Side-chain changes in a minibinder against a Salmonella pentapeptide repeat protein

An arginine on a helix of the target, with a lysine one turn further along, is the most distinctive residue of the site examined here. Its charged tip can pair with carboxylates, while its long stem offers a surface for nonpolar side chains. The target is a pentapeptide repeat-containing protein from Salmonella enterica, and the binder is a helical minibinder of 68 residues.

Target sequence: MNSADLSKILEEHKVWITSMHESGSRADLCGANLCGANLRGANLRDADLRGANLCGADLCDADLPDLTFVILGEKYFISITNGEYVRAGCQNHTVEEWRKYSKHEIAEMDGRKALKFYPRLLSIIDFYLGAGEWPDWVKNDGEE

Starting binder sequence: DEALYRMYREVMKNPENYTLEELDALLMRMYKLYARAPSQELSDAIERMVAVAERTEAADDAARRHHQ

The predicted pose of the binder on its target:
Amino acid sequence: MNSADLSKILEEHKVWITSMHESGSRADLCGANLCGANLRGANLRDADLRGANLCGADLCDADLPDLTFVILGEKYFISITNGEYVRAGCQNHTVEEWRKYSKHEIAEMDGRKALKFYPRLLSIIDFYLGAGEWPDWVKNDGEE
Amino acid sequence: DEALYRMYREVMKNPENYTLEELDALLMRMYKLYARAPSQELSDAIERMVAVAERTEAADDAARRHHQ
Repeated sequence: MNSADLSKILEEHKVWITSMHESGSRADLCGANLCGANLRGANLRDADLRGANLCGADLCDADLPDLTFVILGEKYFISITNGEYVRAGCQNHTVEEWRKYSKHEIAEMDGRKALKFYPRLLSIIDFYLGAGEWPDWVKNDGEE
Repeated sequence: DEALYRMYREVMKNPENYTLEELDALLMRMYKLYARAPSQELSDAIERMVAVAERTEAADDAARRHHQ
């Protein structure tokens, strides 16, 4: 997404918020590539950020939609957008999908590194979004 | 497939001759093969390679702690 298009979306969204949804347009950034984007001070409350790539974005003083988190310092870049999508490194999937992957599907993503991190990713999802199902094979590997 | 199995056998003969990076690269190829051609024999081979990689990682970690 180029800078001019992003600026237009953000301005329309600002009008949408300040007009109490009567004019402007809600930001539709679903799946948008915002890698390295300048979002400093942006008001993204109630925006659609589902599955957007926020890796390297400047979010200083930004207001994010509910249930949207960017987590730095883990072994992968992690973001949760609108409570529905979780990005871990190059992998971007819904919460529902993340909770249902087989061992071999996770291994195909990034081998041992992914397999070792996956229980921690599920814990992170549980912490921010509430407890949910874990695949049986994750619990069984912990017992062996 | 035949080349991968041969590489696996060579690693298992002398696992100490391989770095963790090399072991993980071979494992990644084994995981990709399993996704398109699953078998119990390949699953067992993967488990044995994981054990080798885990042991190598533990040895690498111990060496780093000695320097700290």

All structures and outcomes described here are computed predictions, and none has been checked by experiment.

The arginine is target Arg112. In the starting design it forms salt bridges with Asp24 on the binder's second helix and with Glu54 and Glu57 on the third, and both glutamates also pair with target Lys116. Binder Leu27 and Ala53 rest against the arginine. Further along the second helix, Met28 lies against target Glu108 and Asp110, Tyr31 covers target Ala107, Gly111 and Leu115, and Tyr34 meets target His104. Each trial alters the best binder so far, called the baseline, and is compared with it.

Trial 1 makes the change E57R on the third helix, and predicted affinity decreases sharply. The original glutamate pairs with target Arg112 and Lys116, whereas the variant cannot be placed reliably on the target. Reversing the charge probably replaces attraction to these basic residues with repulsion.

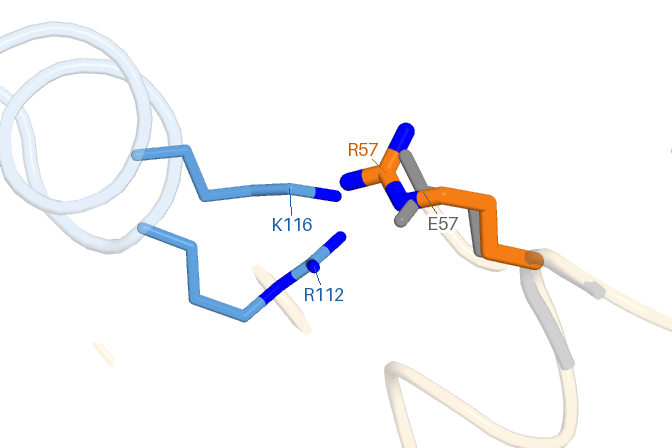
E57R near target Arg112 and Lys116, with the variant laid onto the baseline pose, the old side chain in gray, the new one in orange and target residues in blue. These views use one predicted model apiece and draw its polar contacts as dashes; the text follows the consensus of the predictions, so the two can differ.

In trial 2, E47K, also on the third helix, is predicted to weaken binding. Neither the glutamate nor the lysine holds a lasting contact with the target, so direct interactions do not explain the loss. Added positive charge may be unfavorable in a binder facing basic residues, or it may disturb the binder's own helix.

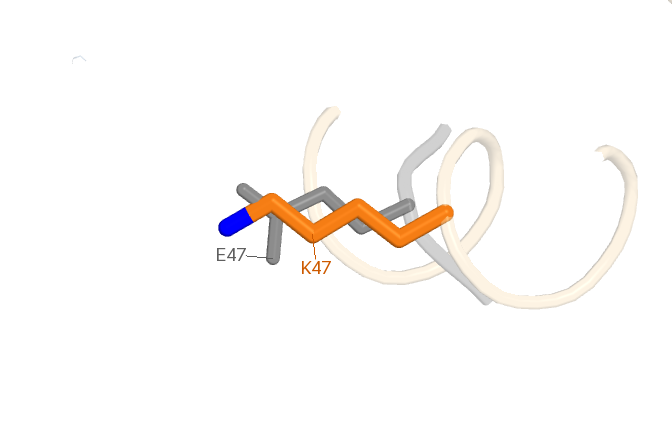
E47K, with no target residue near enough to be drawn.

Trial 3 combines Y34F on the second helix with H66E near the end of the third, and predicted affinity is essentially unchanged. Phenylalanine lies against target His104 as the tyrosine does, and position 66 engages the target with neither side chain. The starting design remains the baseline.

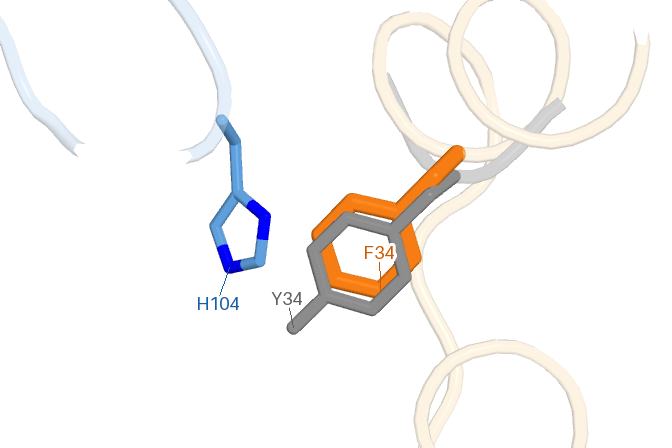
The Y34F change of trial 3 beside target His104.

Trial 4 tests Y34F alone and leaves predicted affinity about where it was. The ring still meets target His104, which suggests that the tyrosine hydroxyl adds little. Comparison with the previous trial implies that H66E is also close to neutral. Neither change is kept.

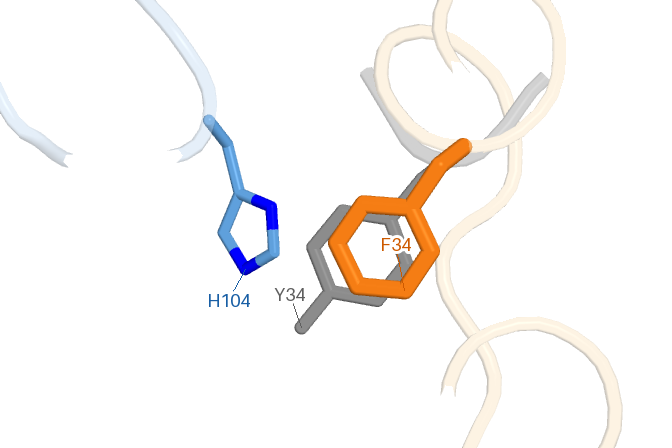
Y34F alone, shown with target His104.

With Y31V on the second helix in trial 5, predicted affinity decreases. The binder's tyrosine spans target Ala107, Gly111 and Leu115, and the valine variant has no dependable bound arrangement. Alanine and glycine leave a shallow space on a helix that a broad ring can fill, and a short, branched valine probably cannot reach across it.

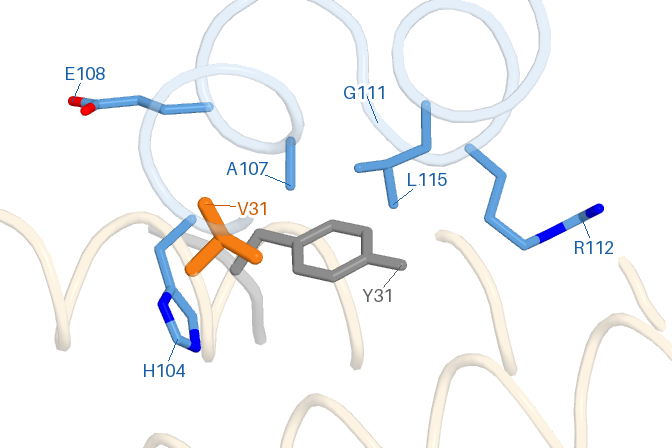
Y31V with target His104, Ala107, Glu108, Gly111, Arg112 and Leu115.

Trial 6 introduces L26V and R29M on the second helix, and the pair is predicted to strengthen binding. Neither position has a persistent target contact before or after, and binder Leu27 loosens its contact with target Arg112, so the contacts do not account for the gain. Altered packing within the binder or removal of a positive charge could contribute, but the effects of the two changes cannot be separated. Both enter the baseline.

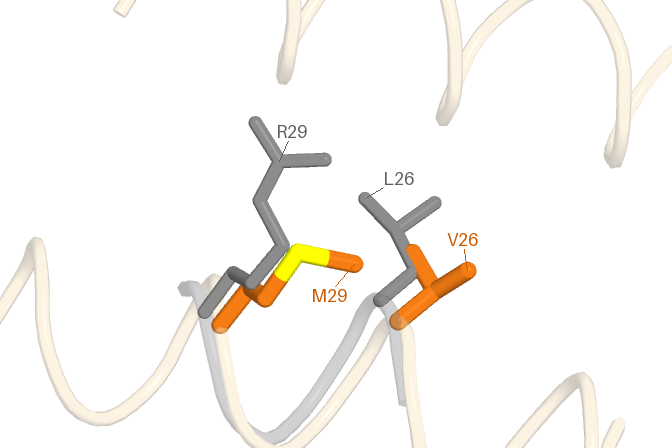
L26V and R29M, with no target residue close enough to appear.

In trial 7, L20Q near the start of the second helix produces a large decrease in predicted affinity. The leucine only grazes target Arg112, while the glutamine forms a hydrogen bond to it, and binder Ala35 gains contact with target Glu108. These additions do not explain the loss. The leucine may support the binder's fold in a way a polar amide cannot, and a new hydrogen bond alone is evidently no assurance of a better prediction.

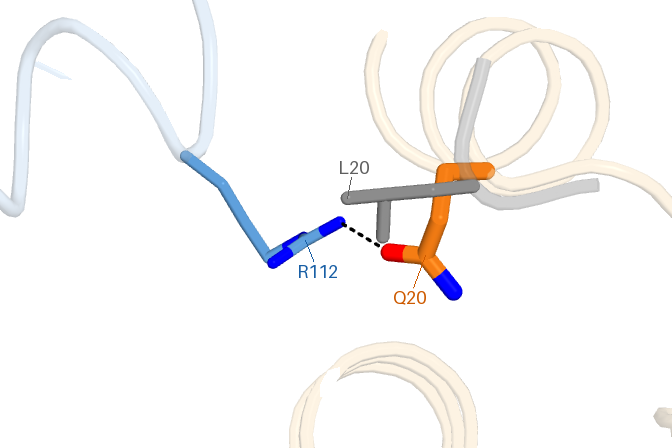
L20Q next to target Arg112.

Trial 8 makes T19S in the loop before the second helix, with no appreciable effect on predicted affinity. Neither residue maintains contact with the target. Serine retains the hydroxyl and lacks only a methyl group, so it plausibly serves the loop equally well. The baseline keeps Thr19.

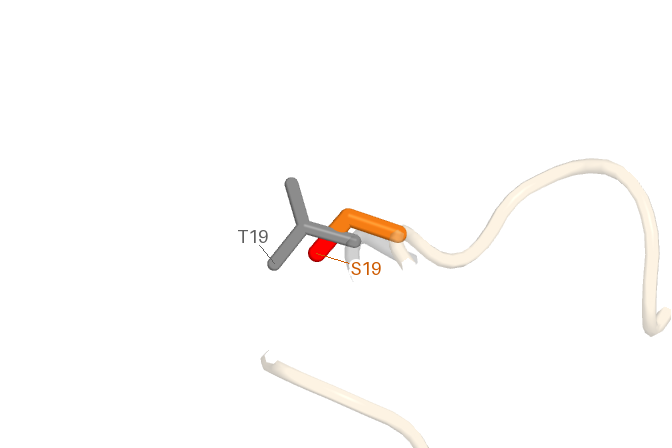
T19S, with no target residue within drawing range.

Trial 9 pairs E54L with E57D on the third helix and is predicted to weaken binding greatly. In this baseline, Glu54 has only marginal contact with target Arg112, while Glu57 forms salt bridges with Arg112 and Lys116. The variant's position on the target is uncertain. Leucine removes a negative charge, and aspartate holds its charge on a shorter arm that may not reach the basic residues. Either change, or both, could be responsible.

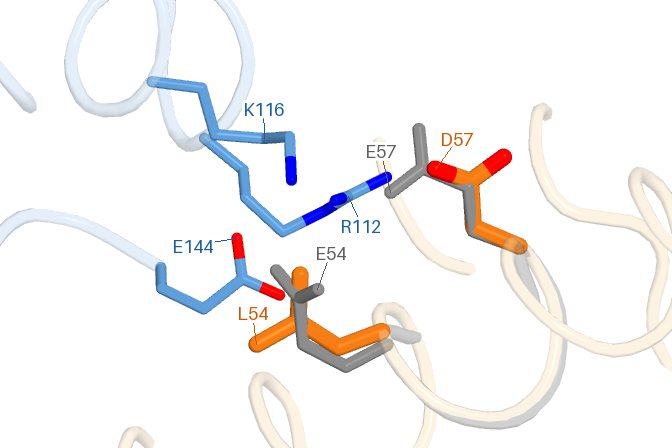
E54L and E57D laid onto the baseline pose, with target Arg112, Lys116 and Glu144.

Trial 10 brings L20I and L27K to the second helix, and predicted affinity decreases steeply. Both leucines lightly brush target Arg112 in the baseline, and no reliable complex emerges for the variant. A lysine at position 27 would put positive charge near the arginine, a plausible cause of the loss. However, trial 7 shows that position 20 is sensitive too, so the isoleucine may contribute.

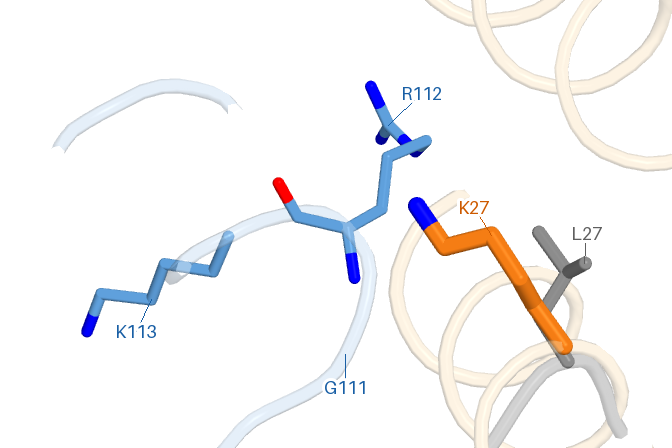
L27K superimposed on the baseline pose, near target Gly111, Arg112 and Lys113.

In trial 11, M28L on the second helix increases predicted affinity. Methionine lies against target Glu108 and Asp110, whereas leucine keeps only the contact with Asp110, in the target's loop. Binder Ala35 now meets Glu108. The shorter, less flexible leucine may fit this loop better and let the helix settle against the target. M28L joins L26V and R29M in the baseline.

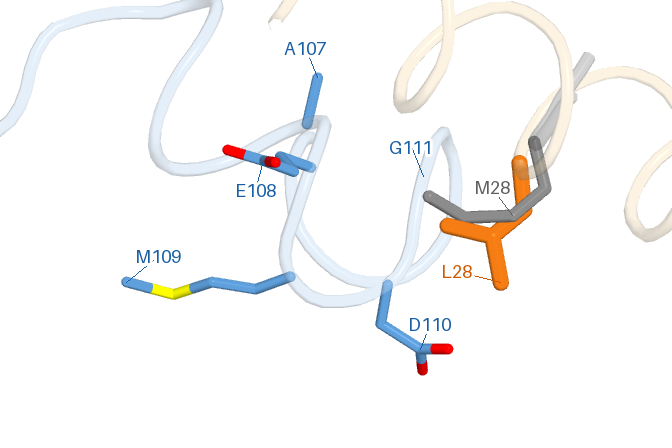
M28L with target Ala107, Glu108, Met109, Asp110 and Gly111.

Trial 12 combines A53E and E54Q on the third helix, which together are predicted to weaken binding severely. In the baseline, Ala53 sits against target Arg112 and Glu54 forms a salt bridge with it, but the variant has no well-defined placement. Shifting the acid by one position preserves net charge, so geometry probably matters. Glutamate may be too large for position 53, glutamine cannot form the ion pair, and this trial does not distinguish the two effects.

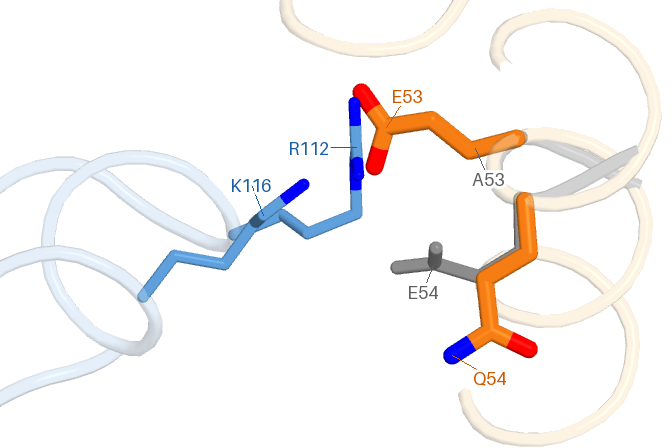
A53E and E54Q laid onto the baseline pose, with target Arg112 and Lys116.

Trial 13 makes the single change A53V, and the decrease in predicted affinity is large. Valine touches target Arg112 as alanine does, and binder Tyr31 gains contact with target His104, so no lost interaction explains the result. The extra bulk may nudge the arginine away from its best position, and valine is also less favorable in a helix. Together with trial 12, this suggests that position 53 needs a small residue.

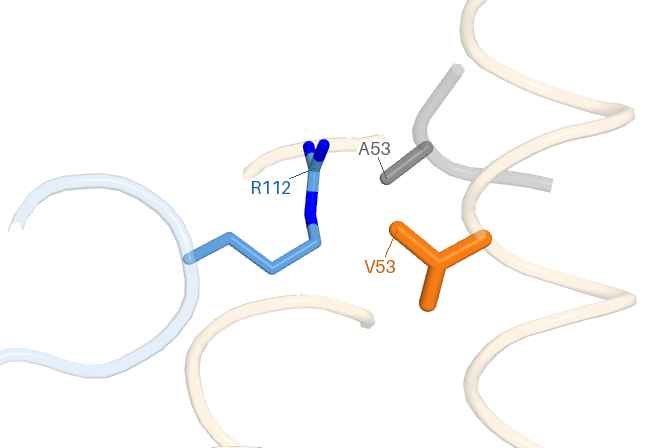
A53V beside target Arg112.

In trial 14, L28M on the second helix accompanies A51R on the third, and predicted affinity decreases. The restored methionine again contacts target Glu108 as well as Asp110, while binder Lys32 loses a hydrogen bond to the backbone of Glu108. Position 51 has no sustained target contact in either form. The result agrees with the preference for leucine in trial 11, although the added positive charge may also play a part.

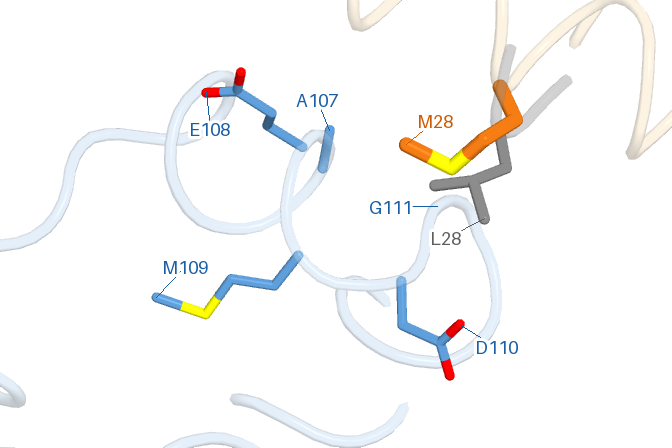
L28M alongside the target segment from Ala107 to Gly111.

Trial 15 introduces V50Y on the third helix, a change predicted to strengthen binding. Valine makes no regular contact with the target, but tyrosine reaches Arg112 and lies against it. Aromatic rings suit arginine because they can cover its stem or interact with its flat, charged tip, and either could underlie the gain. Tyr50 is carried into the baseline.

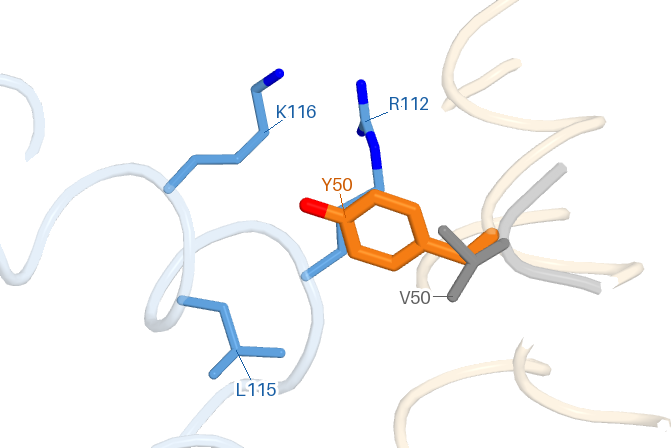
V50Y with target Arg112, Leu115 and Lys116.

With A35V on the second helix and E54Q on the third in trial 16, predicted affinity decreases greatly. Position 35 stays against target Glu108. At position 54, the salt bridges to target Arg112 and Lys116 become hydrogen bonds from a neutral amide. Loss of charge attraction is a likely explanation and fits the other trials that replace Glu54, but crowding by the valine cannot be excluded.

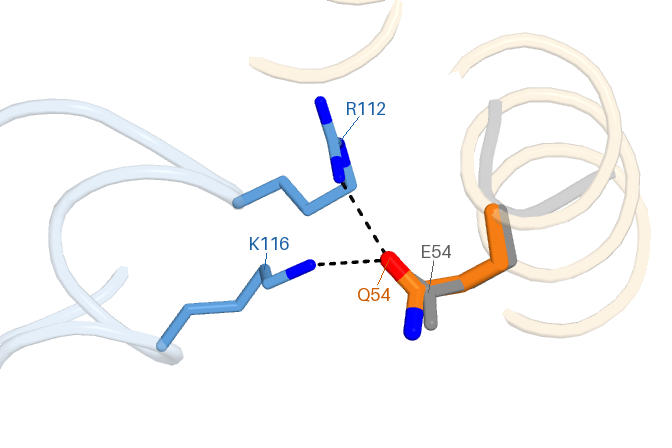
E54Q near target Arg112 and Lys116.

In trial 17, Y50E is predicted to weaken binding. The tyrosine's contact with target Arg112 disappears, and the glutamate only skims target Lys103 and Leu115. Although acids pair with the arginine from other positions, this one appears better served by an aromatic surface. The baseline keeps Tyr50.

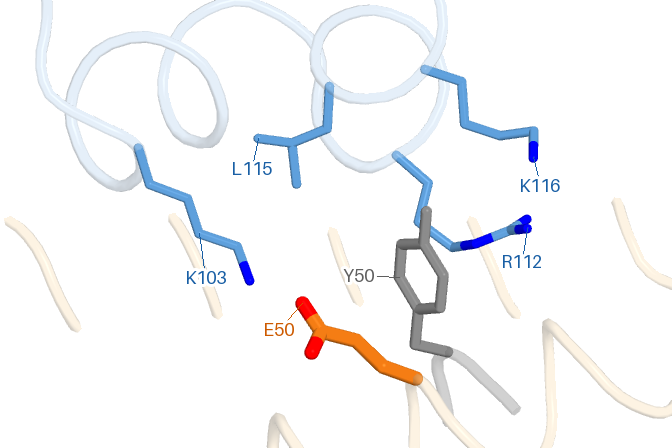
Y50E with target Lys103, Arg112, Leu115 and Lys116.

The best design overall is the one from trial 15, which carries L26V, M28L, R29M and V50Y. Its predicted affinity is far higher than that of the starting design, and its interface is modelled with confidence.

Final binder sequence: DEALYRMYREVMKNPENYTLEELDAVLLMMYKLYARAPSQELSDAIERMYAVAERTEAADDAARRHHQ

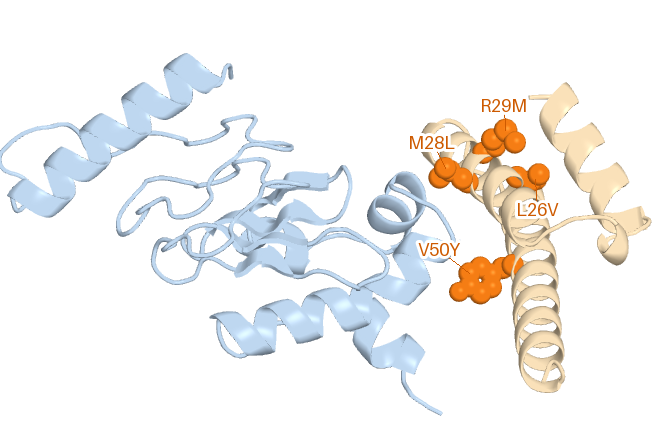
The whole final complex, with the target in pale blue, the binder in pale orange and the side chains that differ from the start as orange spheres.

The predictions favor a binder that surrounds target Arg112 with both negative charge and close packing. Binder Asp24, Glu54 and Glu57 supply the charge, and the glutamates also reach target Lys116. The evidence is most direct for Glu57, since Glu54 is replaced only alongside other changes and Asp24 is never varied. Packing around the arginine comes from binder Leu27, a small alanine at position 53 and an aromatic tyrosine at position 50.

Along the binder's second helix, the predictions favor leucine at position 28 against target Asp110 and a large ring at position 31 over target Ala107, Gly111 and Leu115. Either tyrosine or phenylalanine serves at position 34 beside target His104, and binder Ala35 rests against target Glu108. They also favor keeping binder Leu20 and the combination of Val26 and Met29, despite little or no direct contact. The changes they disfavor are those that add positive charge to the binder, neutralize or shorten the glutamates facing the arginine, enlarge Ala53, or remove the rings at positions 31 and 50.